# A nanobody against carbonic anhydrase, replacement by replacement

The nanobody covers a patch of carbonic anhydrase made up of one end of a helix, the loop that follows it, and neighbouring strands and loops. This surface mixes aromatic and aliphatic side chains with charged ones and exposed backbone.

Target sequence: MSHGKFATAINCIDGRCQVPVSAWMKEHFGIDYVDRITEPGPDKVLSGGSAENIESIKRKVMVSVNAHKSRVIAIAAHHDCAGNPVSMEDHWEQLRKCVVIVKSWKLPVKVVGLWVNEEWNVEVVDA

Starting nanobody: QVQLVESGGGLVQAGGSLRLSCAASGSTDDIFKYGWYRQAPGKQRDFLAVIRRSGRTDYADSVKGRFTISRDNAKNTAYLQMNSLKVEDTAVYYCAAQLVFEYEWDYWGQGTQVTVSS

The predicted pose of the binder on its target:
């Protein structure tokens, strides 16, 4: 029996954004399950956090890619984020850096930055 | 890689029906969704219908109730059943497919002509 298709999301711990990101990824990538790796303000952590914190996220991503055969990683940030209380413009800049950093891991995946806006809808950063 | 070949087009009188087929070959286990589009001379390519791996469908308002998309995964084939055809349905009809993990329509057929006479 097939285990289905998995994708990977690096998501904020904030529960308000988790369902919108998972639903969007299922709808747009045609996958069945989203492996979710959470951090408070993950765009801040990946783009400027300590090497220890970045490595912790990377280890979990590697499990999703290697064990579940995920071929897409999304990094999601959202408005009204307590863990990273900056402007939308700053969030998007951090997301662009996150995409570059995750691509530098040289995994066989697509990497996308996602923004959850004030309406709790998902926008792709620099598609 | 996936290749798509449409068939079933032709000439039909207004009020009639046609069934288009889209046969997929290659790496077909990875097809998330099939779509049908059409393009009349001098016009943009218009969305008609989509069917997902789950079976969930969506339709353009202009064809809702008259057109039905379906898929047979065992045959790697998508279908467009077109009923109550109108002269304005005259166009080249294209099949498209999007793979799992991809964001855009990755593959397109070459098209099949449908001509509806009054």
């Amino acid at each position: 029996m097939s285990h289905g298709k998995f994708a990977t999301a690096i998501n904020c711990i904030d529960g308000r954004c988790q369902v919108p990101v998972s639903a969007w990824m299922k709808e747009h990538f045609g996958i069945d399950y989203v492996d979710r790796i959470t951090e408070p303000g993950p765009d801040k952590v990946l783009s400027g956090g300590s090497a220890e914190n970045i490595e912790s996220i990377k280890r979990k991503v590697m499990v999703s890619v290697n064990a579940h055969k995920s071929r897409v990683i999304a990094i999601a940030a959202h408005h009204d984020c307590a863990g990273n209380p900056v402007s939308m413009e700053d969030h998007w800049e951090q997301l662009r850096k996150c995409v570059v950093i995750v691509k530098s891991w040289k995994l066989p995946v697509k990497v996308v930055g996602l923004w959850v806006n004030e309406e709790w809808n998902v926008e792709v950063v620099d598609a | 890689q996936v290749q798509l070949v449409e068939s079933g087009g032709g000439l039909v009188q207004a009020g009639g029906s046609l069934r288009l087929s889209c046969a997929a070959s290659g790496s077909t286990d990875d097809i998330f969704k099939y779509g049908w589009y059409r393009q009349a001379p001098g016009k943009q390519r218009d969305f008609l219908a989509v069917i997902r791996r789950s079976g969930r469908t969506d339709y353009a308002d202009s064809v809702k109730g008259r057109f039905t998309i379906s898929r047979d995964n065992a045959k790697n084939t998508a279908y467009l059943q077109m009923n109550s055809l109108k002269v304005e349905d005259t166009a080249v009809y294209y099949c498209a497919a999007q793979l799992v993990f991809e964001y855009e329509w990755d593959y397109w057929g070459q098209g099949t002509q449908v001509t509806v006479s009054s």

Every structure here, like every gain, loss or tie in affinity, is a computational estimate, and none has been measured. Residues are numbered sequentially along each chain, without an antibody numbering scheme.

The helix carries target Trp24, Glu27, His28 and Phe29, and leads into Gly30 and Ile31. Target Lys5, Arg71, Val72 and Lys110 lie nearby. The binder reaches them with its three variable loops, CDR1, CDR2 and CDR3. Each candidate is built on the running best, initially the starting nanobody, and compared with it.

## Candidate 1: p.Arg53Asp

Binder Arg53, in CDR2, hydrogen-bonds to the backbone of target Gly30 and forms a salt bridge with target Asp32. The predicted affinity of the aspartate variant is far lower than that of the running best.

No reliable pose emerges. The charge reversal probably removes these interactions and brings one acid close to another, so Arg53 stays.

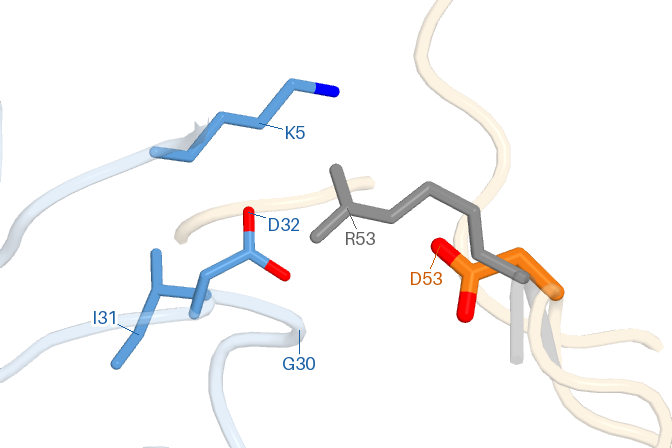
Close-up of p.Arg53Asp near target Lys5, Gly30 and Asp32, with the old side chain gray, the new one orange and target residues blue. The close-ups each come from a single predicted structure, whose polar contacts are dashed; the description keeps to bonds found in a majority of the models.

## Candidate 2: p.Phe32Thr and p.Arg52Asn

Binder Phe32, in CDR1, rests against target Glu27, Phe29 and Gly30, while Arg52, in CDR2, forms a salt bridge with that glutamate. The pair of replacements is predicted to reduce affinity greatly.

The complex cannot be modelled with confidence, and the pair is dropped. Threonine offers less packing surface and asparagine has no charge, so either could be responsible.

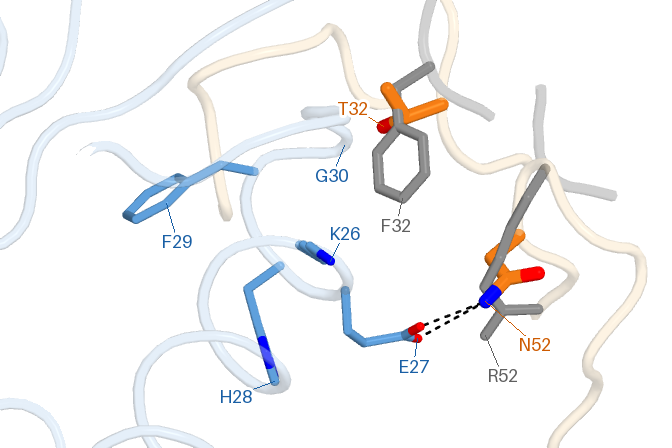
p.Phe32Thr and p.Arg52Asn beside target Glu27, Phe29 and Gly30.

## Candidate 3: p.Val100Phe and p.Phe101Tyr

In CDR3, binder Val100 touches target Lys5 and Gly30. Its neighbour Phe101 packs against target Ile31, Arg71 and Val72 and makes a backbone-to-backbone hydrogen bond with Phe29. With the running best as the baseline, these replacements raise predicted affinity.

Phe100 keeps the valine's partners, and Tyr101 adds target Lys5 to the existing contacts. Elsewhere, binder Asp30 loses its salt bridge with Lys5, and Arg53 lets go of target Gly30 and Asp32. Broader packing plausibly outweighs those losses, though the credit cannot be divided. This becomes the running best.

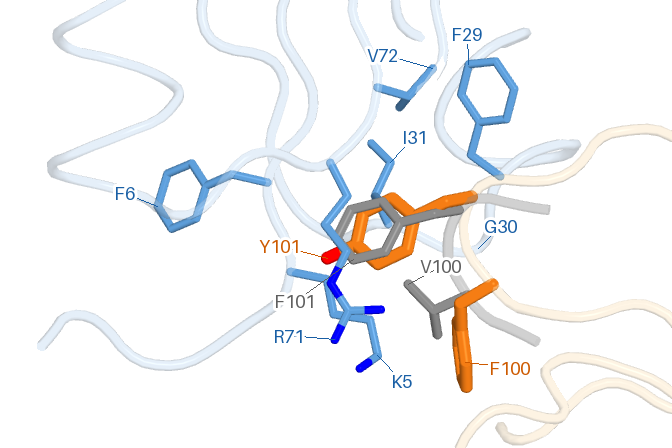
p.Val100Phe and p.Phe101Tyr among target Lys5, Gly30, Ile31, Arg71 and Val72.

## Candidate 4: p.Phe32Ile and p.Phe100Tyr

Binder Phe32 lies on target Glu27, Phe29 and Gly30, and Phe100 on Lys5 and Gly30. When isoleucine and tyrosine are tried in their places, modelled binding drops sharply.

No dependable pose is found. Branched isoleucine may fit poorly where a flat ring lay, or the added hydroxyl may lack room. Both phenylalanines stay.

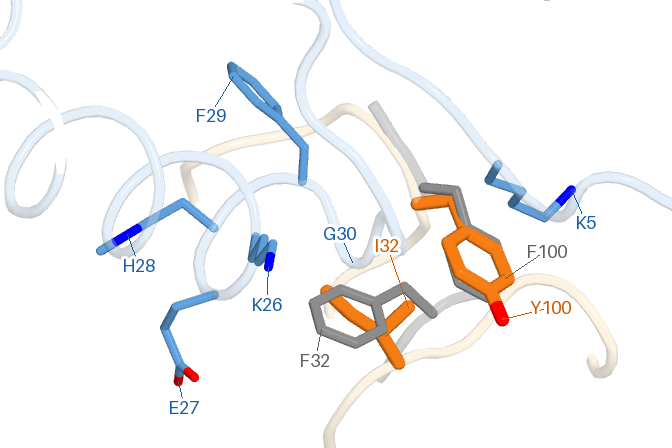
p.Phe32Ile and p.Phe100Tyr with target Lys5, Glu27, Phe29 and Gly30.

## Candidate 5: p.Arg56Lys and p.Phe100Asp

Binder Arg56, in CDR2, forms a salt bridge with target Glu27, and Phe100 covers target Lys5 and Gly30. For this variant, computed affinity is much lower.

Its placement on the target is uncertain, and it is set aside. Lysine preserves the charge but changes the reach and hydrogen-bonding geometry, while aspartate gives up a whole ring. The second looks more disruptive, but the pair cannot establish that.

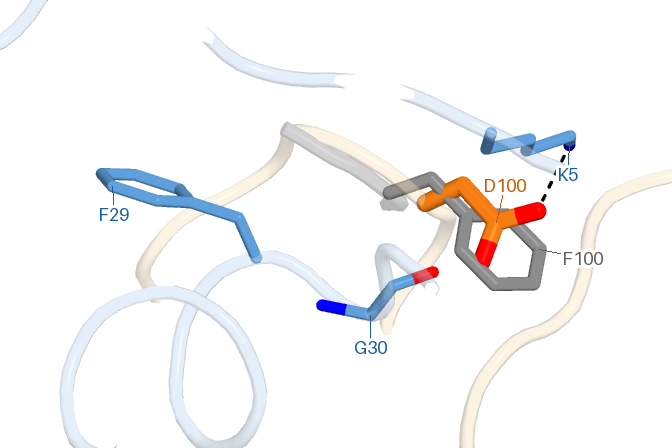
p.Phe100Asp beside target Lys5, Phe29 and Gly30.

## Candidate 6: p.Phe100Thr and p.Tyr101Asp

Together, binder Phe100 and Tyr101 cover target Lys5, Gly30, Ile31, Arg71 and Val72, with Tyr101 also bonded to the Phe29 backbone. Compared with the running best, this candidate is predicted to lose a great deal of affinity.

There is no trustworthy pose to inspect. Small polar side chains probably cannot replace the surface that adjacent rings bury, and both rings are retained.

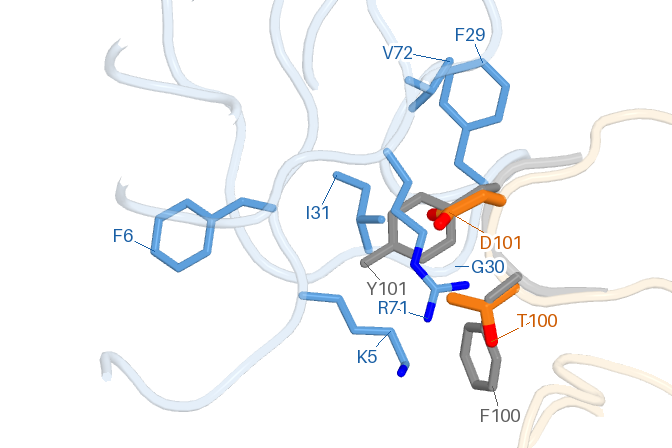
p.Phe100Thr and p.Tyr101Asp laid onto the earlier design's pose, near target Lys5, Ile31, Arg71 and Val72.

## Candidate 7: p.Tyr103Leu

Binder Tyr103, further along CDR3, sits against target Trp24, Phe29 and Val124. Leucine here raises predicted affinity above the baseline.

Leu103 touches Trp24, His28 and Phe29, and binder Tyr101 gains a hydrogen bond to the backbone of target Phe6. The compact hydrophobic side chain may let the loop settle more snugly, which would explain a new contact at another position. This is the new running best.

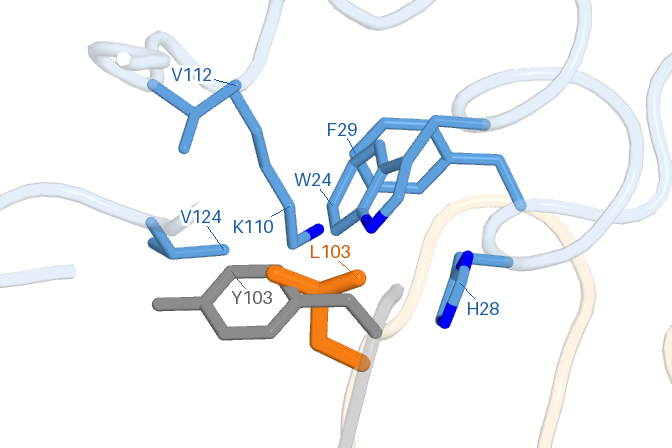
p.Tyr103Leu among target Trp24, His28, Phe29 and Val124.

## Candidate 8: p.Phe32Arg

Binder Phe32 now contacts target Phe29 and Gly30. With arginine tried instead, modelled binding falls steeply.

No convincing pose results, although target Glu27 is nearby as a possible charge partner. Glycine leaves its backbone exposed, and a flat ring probably covers it better than a flexible, charged chain. Phe32 stays.

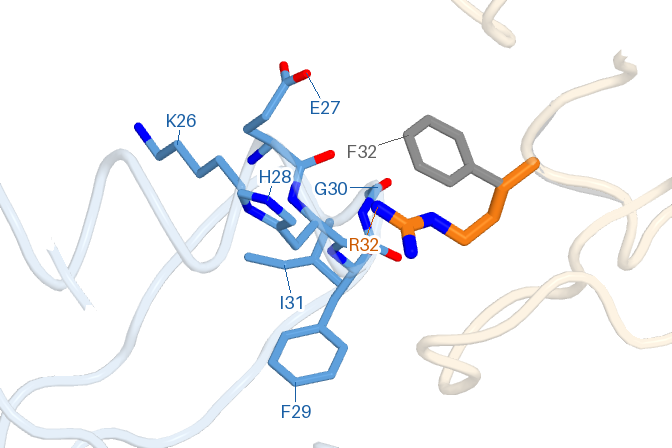
p.Phe32Arg laid onto the earlier design's pose, beside target Glu27, Phe29 and Gly30.

## Candidate 9: p.Phe32Leu and p.Phe100Arg

Binder Phe32 and Phe100 both touch target Gly30, the former also reaching Phe29 and the latter Lys5. The variant's expected affinity is far below that of the running best.

The pose is unresolved, and neither replacement is kept. Leucine is hydrophobic but not flat, and arginine would put a positive charge beside target Lys5. Either or both may matter.

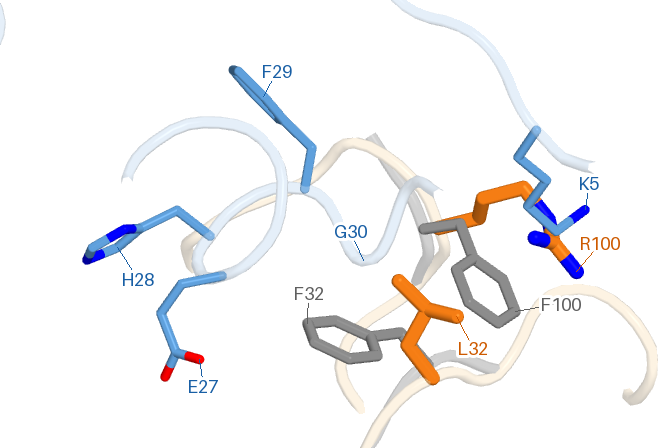
p.Phe32Leu and p.Phe100Arg laid onto the earlier design's pose, near target Lys5, Phe29 and Gly30.

## Candidate 10: p.Phe32Tyr and p.Gln98Lys

Binder Phe32 lies against target Phe29 and Gly30, and Gln98, in CDR3, hydrogen-bonds to the backbone of target His28. The two replacements are predicted to leave affinity about the same.

Tyr32 keeps the packing, extends it to target Glu27 and hydrogen-bonds to that residue's backbone. Lys98 preserves the His28 bond, and binder Lys33 gains a salt bridge with Glu27. The extra contacts do not explain the tie, and opposing effects may cancel. The running best is unchanged.

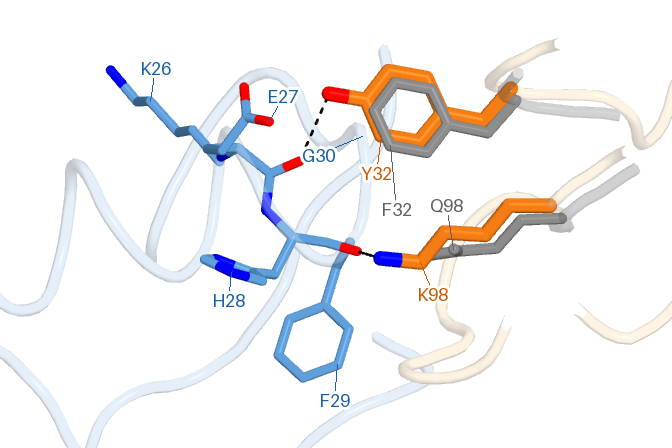
p.Phe32Tyr and p.Gln98Lys along target Glu27, His28, Phe29 and Gly30.

## Candidate 11: p.Gln98Lys and p.Phe100Val

Binder Gln98 bonds to the backbone of target His28, and Phe100 rests on target Lys5 and Gly30. Relative to the running best, this combination lowers predicted affinity.

Lys98 and Val100 keep the same partners, and binder Lys33 again pairs with target Glu27. Valine probably covers those partners less fully than a ring does, although the lysine at 98 may share the blame. The pair is discarded.

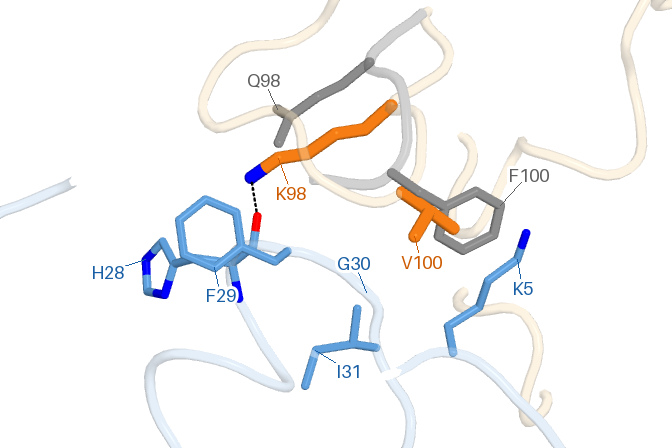
p.Gln98Lys and p.Phe100Val with target Lys5, His28 and Gly30.

## Candidate 12: p.Tyr101Phe

Binder Tyr101 packs against target Lys5, Phe6, Ile31, Arg71 and Val72, and hydrogen-bonds to the backbones of Phe6 and Phe29. With its hydroxyl removed, modelled binding drops.

Phe101 retains most of the packing and the Phe29 bond but loses Phe6 altogether. Binder Arg53 also ends up near the like charge of target Lys5. This single replacement suggests that the hydroxyl helps anchor the ring, so Tyr101 stays.

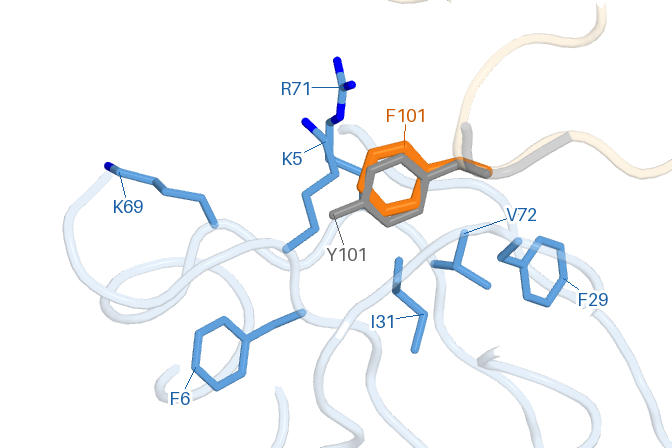
p.Tyr101Phe among target Lys5, Phe6, Ile31, Arg71 and Val72.

## Candidate 13: p.Phe100Asp

Binder Phe100, which covers target Lys5 and Gly30, is now replaced on its own. The aspartate variant has far lower predicted affinity.

Asp100 touches Lys5 and forms a salt bridge with it, but leaves Gly30. Binder Asp30 also pairs with Lys5, Arg53 comes close to that lysine's like charge, and Phe32 reaches target Glu27. Surface salt bridges compete with water and apparently cannot repay the lost ring packing. Phe100 stays.

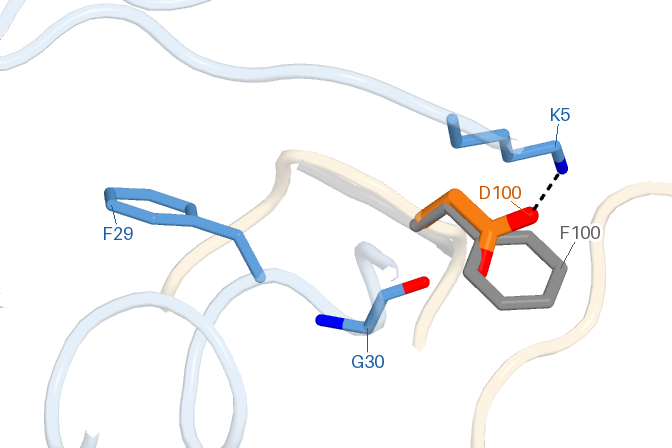
p.Phe100Asp next to target Lys5, Phe29 and Gly30.

## Candidate 14: p.Phe32Tyr and p.Asp106Ser

Binder Phe32 touches target Phe29 and Gly30, whereas Asp106, in CDR3, has no lasting contact with the target. Together, the replacements are predicted to enhance affinity.

Tyr32 again adds packing against target Glu27 and a hydrogen bond to its backbone, while Ser106 makes no persistent contact. Tyrosine offers the visible explanation, but it gave only a tie alongside Lys98, and serine could act through loop shape or overall charge. Both enter the running best.

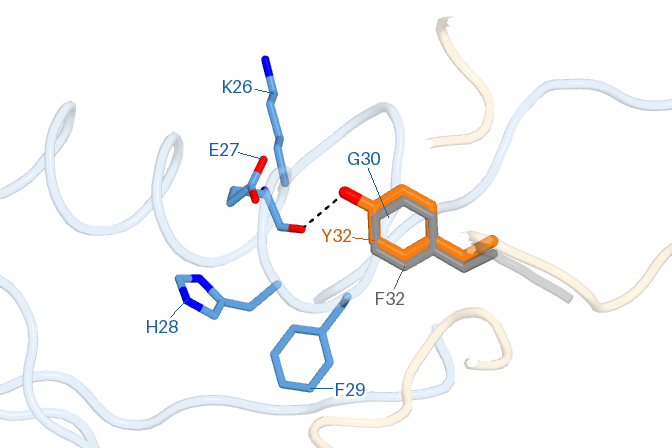
p.Phe32Tyr beside target Glu27, Phe29 and Gly30.

## Candidate 15: p.Gln98Ser and p.Tyr101Val

Binder Gln98 bonds to the target His28 backbone. Tyr101 spans target Lys5, Phe6, Ile31, Arg71 and Val72, with hydrogen bonds to Phe6 and Phe29. Shortening both side chains lowers computed affinity far below the baseline.

No credible pose emerges, and the pair is dropped. Serine may not reach His28, and valine lacks both ring and hydroxyl, but their effects cannot be separated.

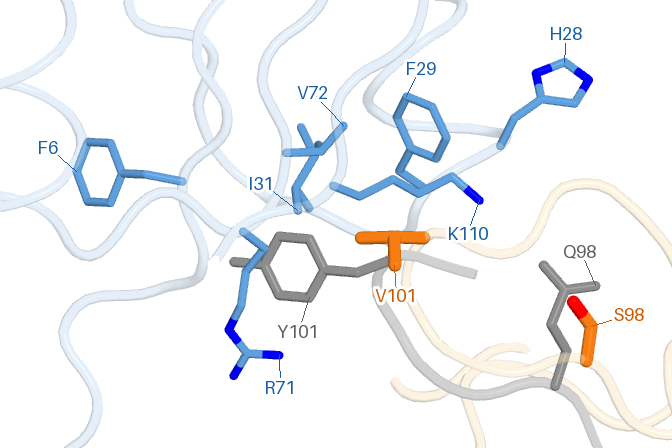
p.Gln98Ser and p.Tyr101Val near target Phe6, His28, Ile31, Arg71 and Val72.

## Candidate 16: p.Arg53Phe

By now, binder Arg53 only grazes target Lys5. With phenylalanine in its place, modelled binding holds roughly steady.

Phe53 finds no stable contact. The position probably matters less than it did at the start, when its arginine engaged target Gly30 and Asp32, so a replacement's effect can depend on the rest of the design. Arg53 is kept.

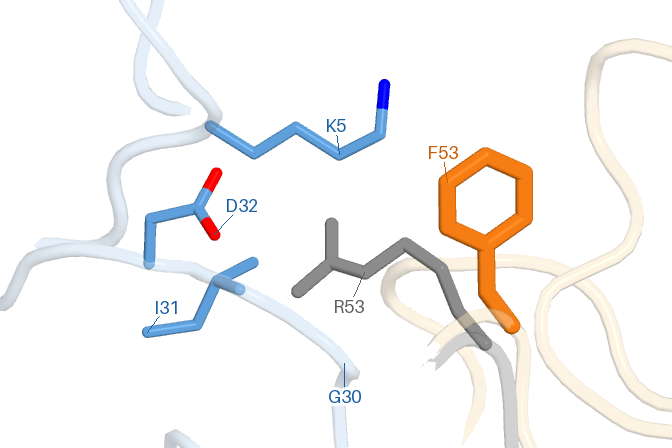
p.Arg53Phe near target Lys5, Gly30 and Asp32.

## Candidate 17: p.Tyr32Ile and p.Leu103Asn

Binder Tyr32 lies on target Glu27, Phe29 and Gly30 and bonds to the Glu27 backbone, while Leu103 contacts target Trp24 and Phe29. This variant's predicted affinity is much lower than that of the running best.

Its pose cannot be assigned reliably, and it is set aside. Isoleucine removes the ring and its hydrogen bond, and asparagine brings a polar amide to an aromatic patch. Either could account for the result.

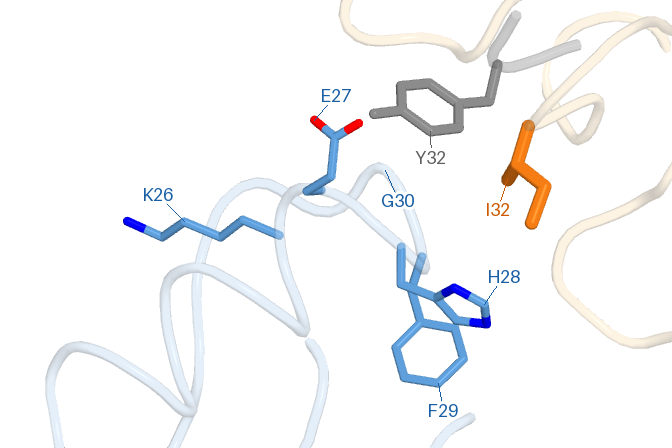
p.Tyr32Ile beside target Glu27, Phe29 and Gly30.

## The resulting design

Candidate 14 is the overall best, carrying p.Phe32Tyr, p.Val100Phe, p.Phe101Tyr, p.Tyr103Leu and p.Asp106Ser. It is predicted to bind far better than the starting nanobody, with moderate confidence in the modelled interface.

Final sequence: QVQLVESGGGLVQAGGSLRLSCAASGSTDDIYKYGWYRQAPGKQRDFLAVIRRSGRTDYADSVKGRFTISRDNAKNTAYLQMNSLKVEDTAVYYCAAQLFYELEWSYWGQGTQVTVSS

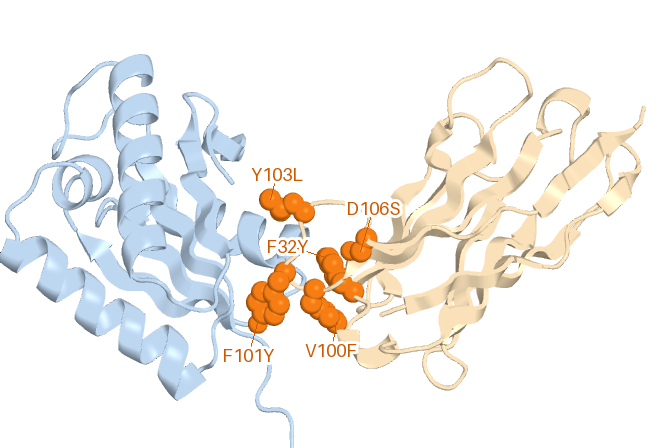
The whole final complex, with the target pale blue, the binder pale orange and side chains that differ from the start as orange spheres.

## What this target wants from a binder

The predictions favor rings around the end of the target helix. Binder position 32 suits an aromatic side chain over target Phe29 and Gly30, with tyrosine also bonding to the Glu27 backbone. Position 100 suits phenylalanine against target Lys5 and Gly30. Position 101 prefers tyrosine, which packs against target Ile31, Arg71 and Val72 and reaches the Phe6 backbone. At 103, leucine is favored over tyrosine against target Trp24 and Phe29.

Polar contacts surround this core: binder Arg52 and Arg56 pair with target Glu27, Gln98 bonds to the target His28 backbone, and Glu102 pairs with target Lys110. None of these is replaced alone, and Glu102 is never replaced, so keeping them is prudent but their individual worth is unknown.

The predictions argue most directly against arginine at binder position 32, aspartate at 100, removal of the hydroxyl at 101 and, in the starting design, aspartate at 53. Paired replacements also caution against other non-aromatic residues at 32, 100 and 101, tyrosine at 100 and asparagine at 103. On this surface, the models favor keeping a well-placed ring over trading it for a charge, even when an opposite charge lies within reach.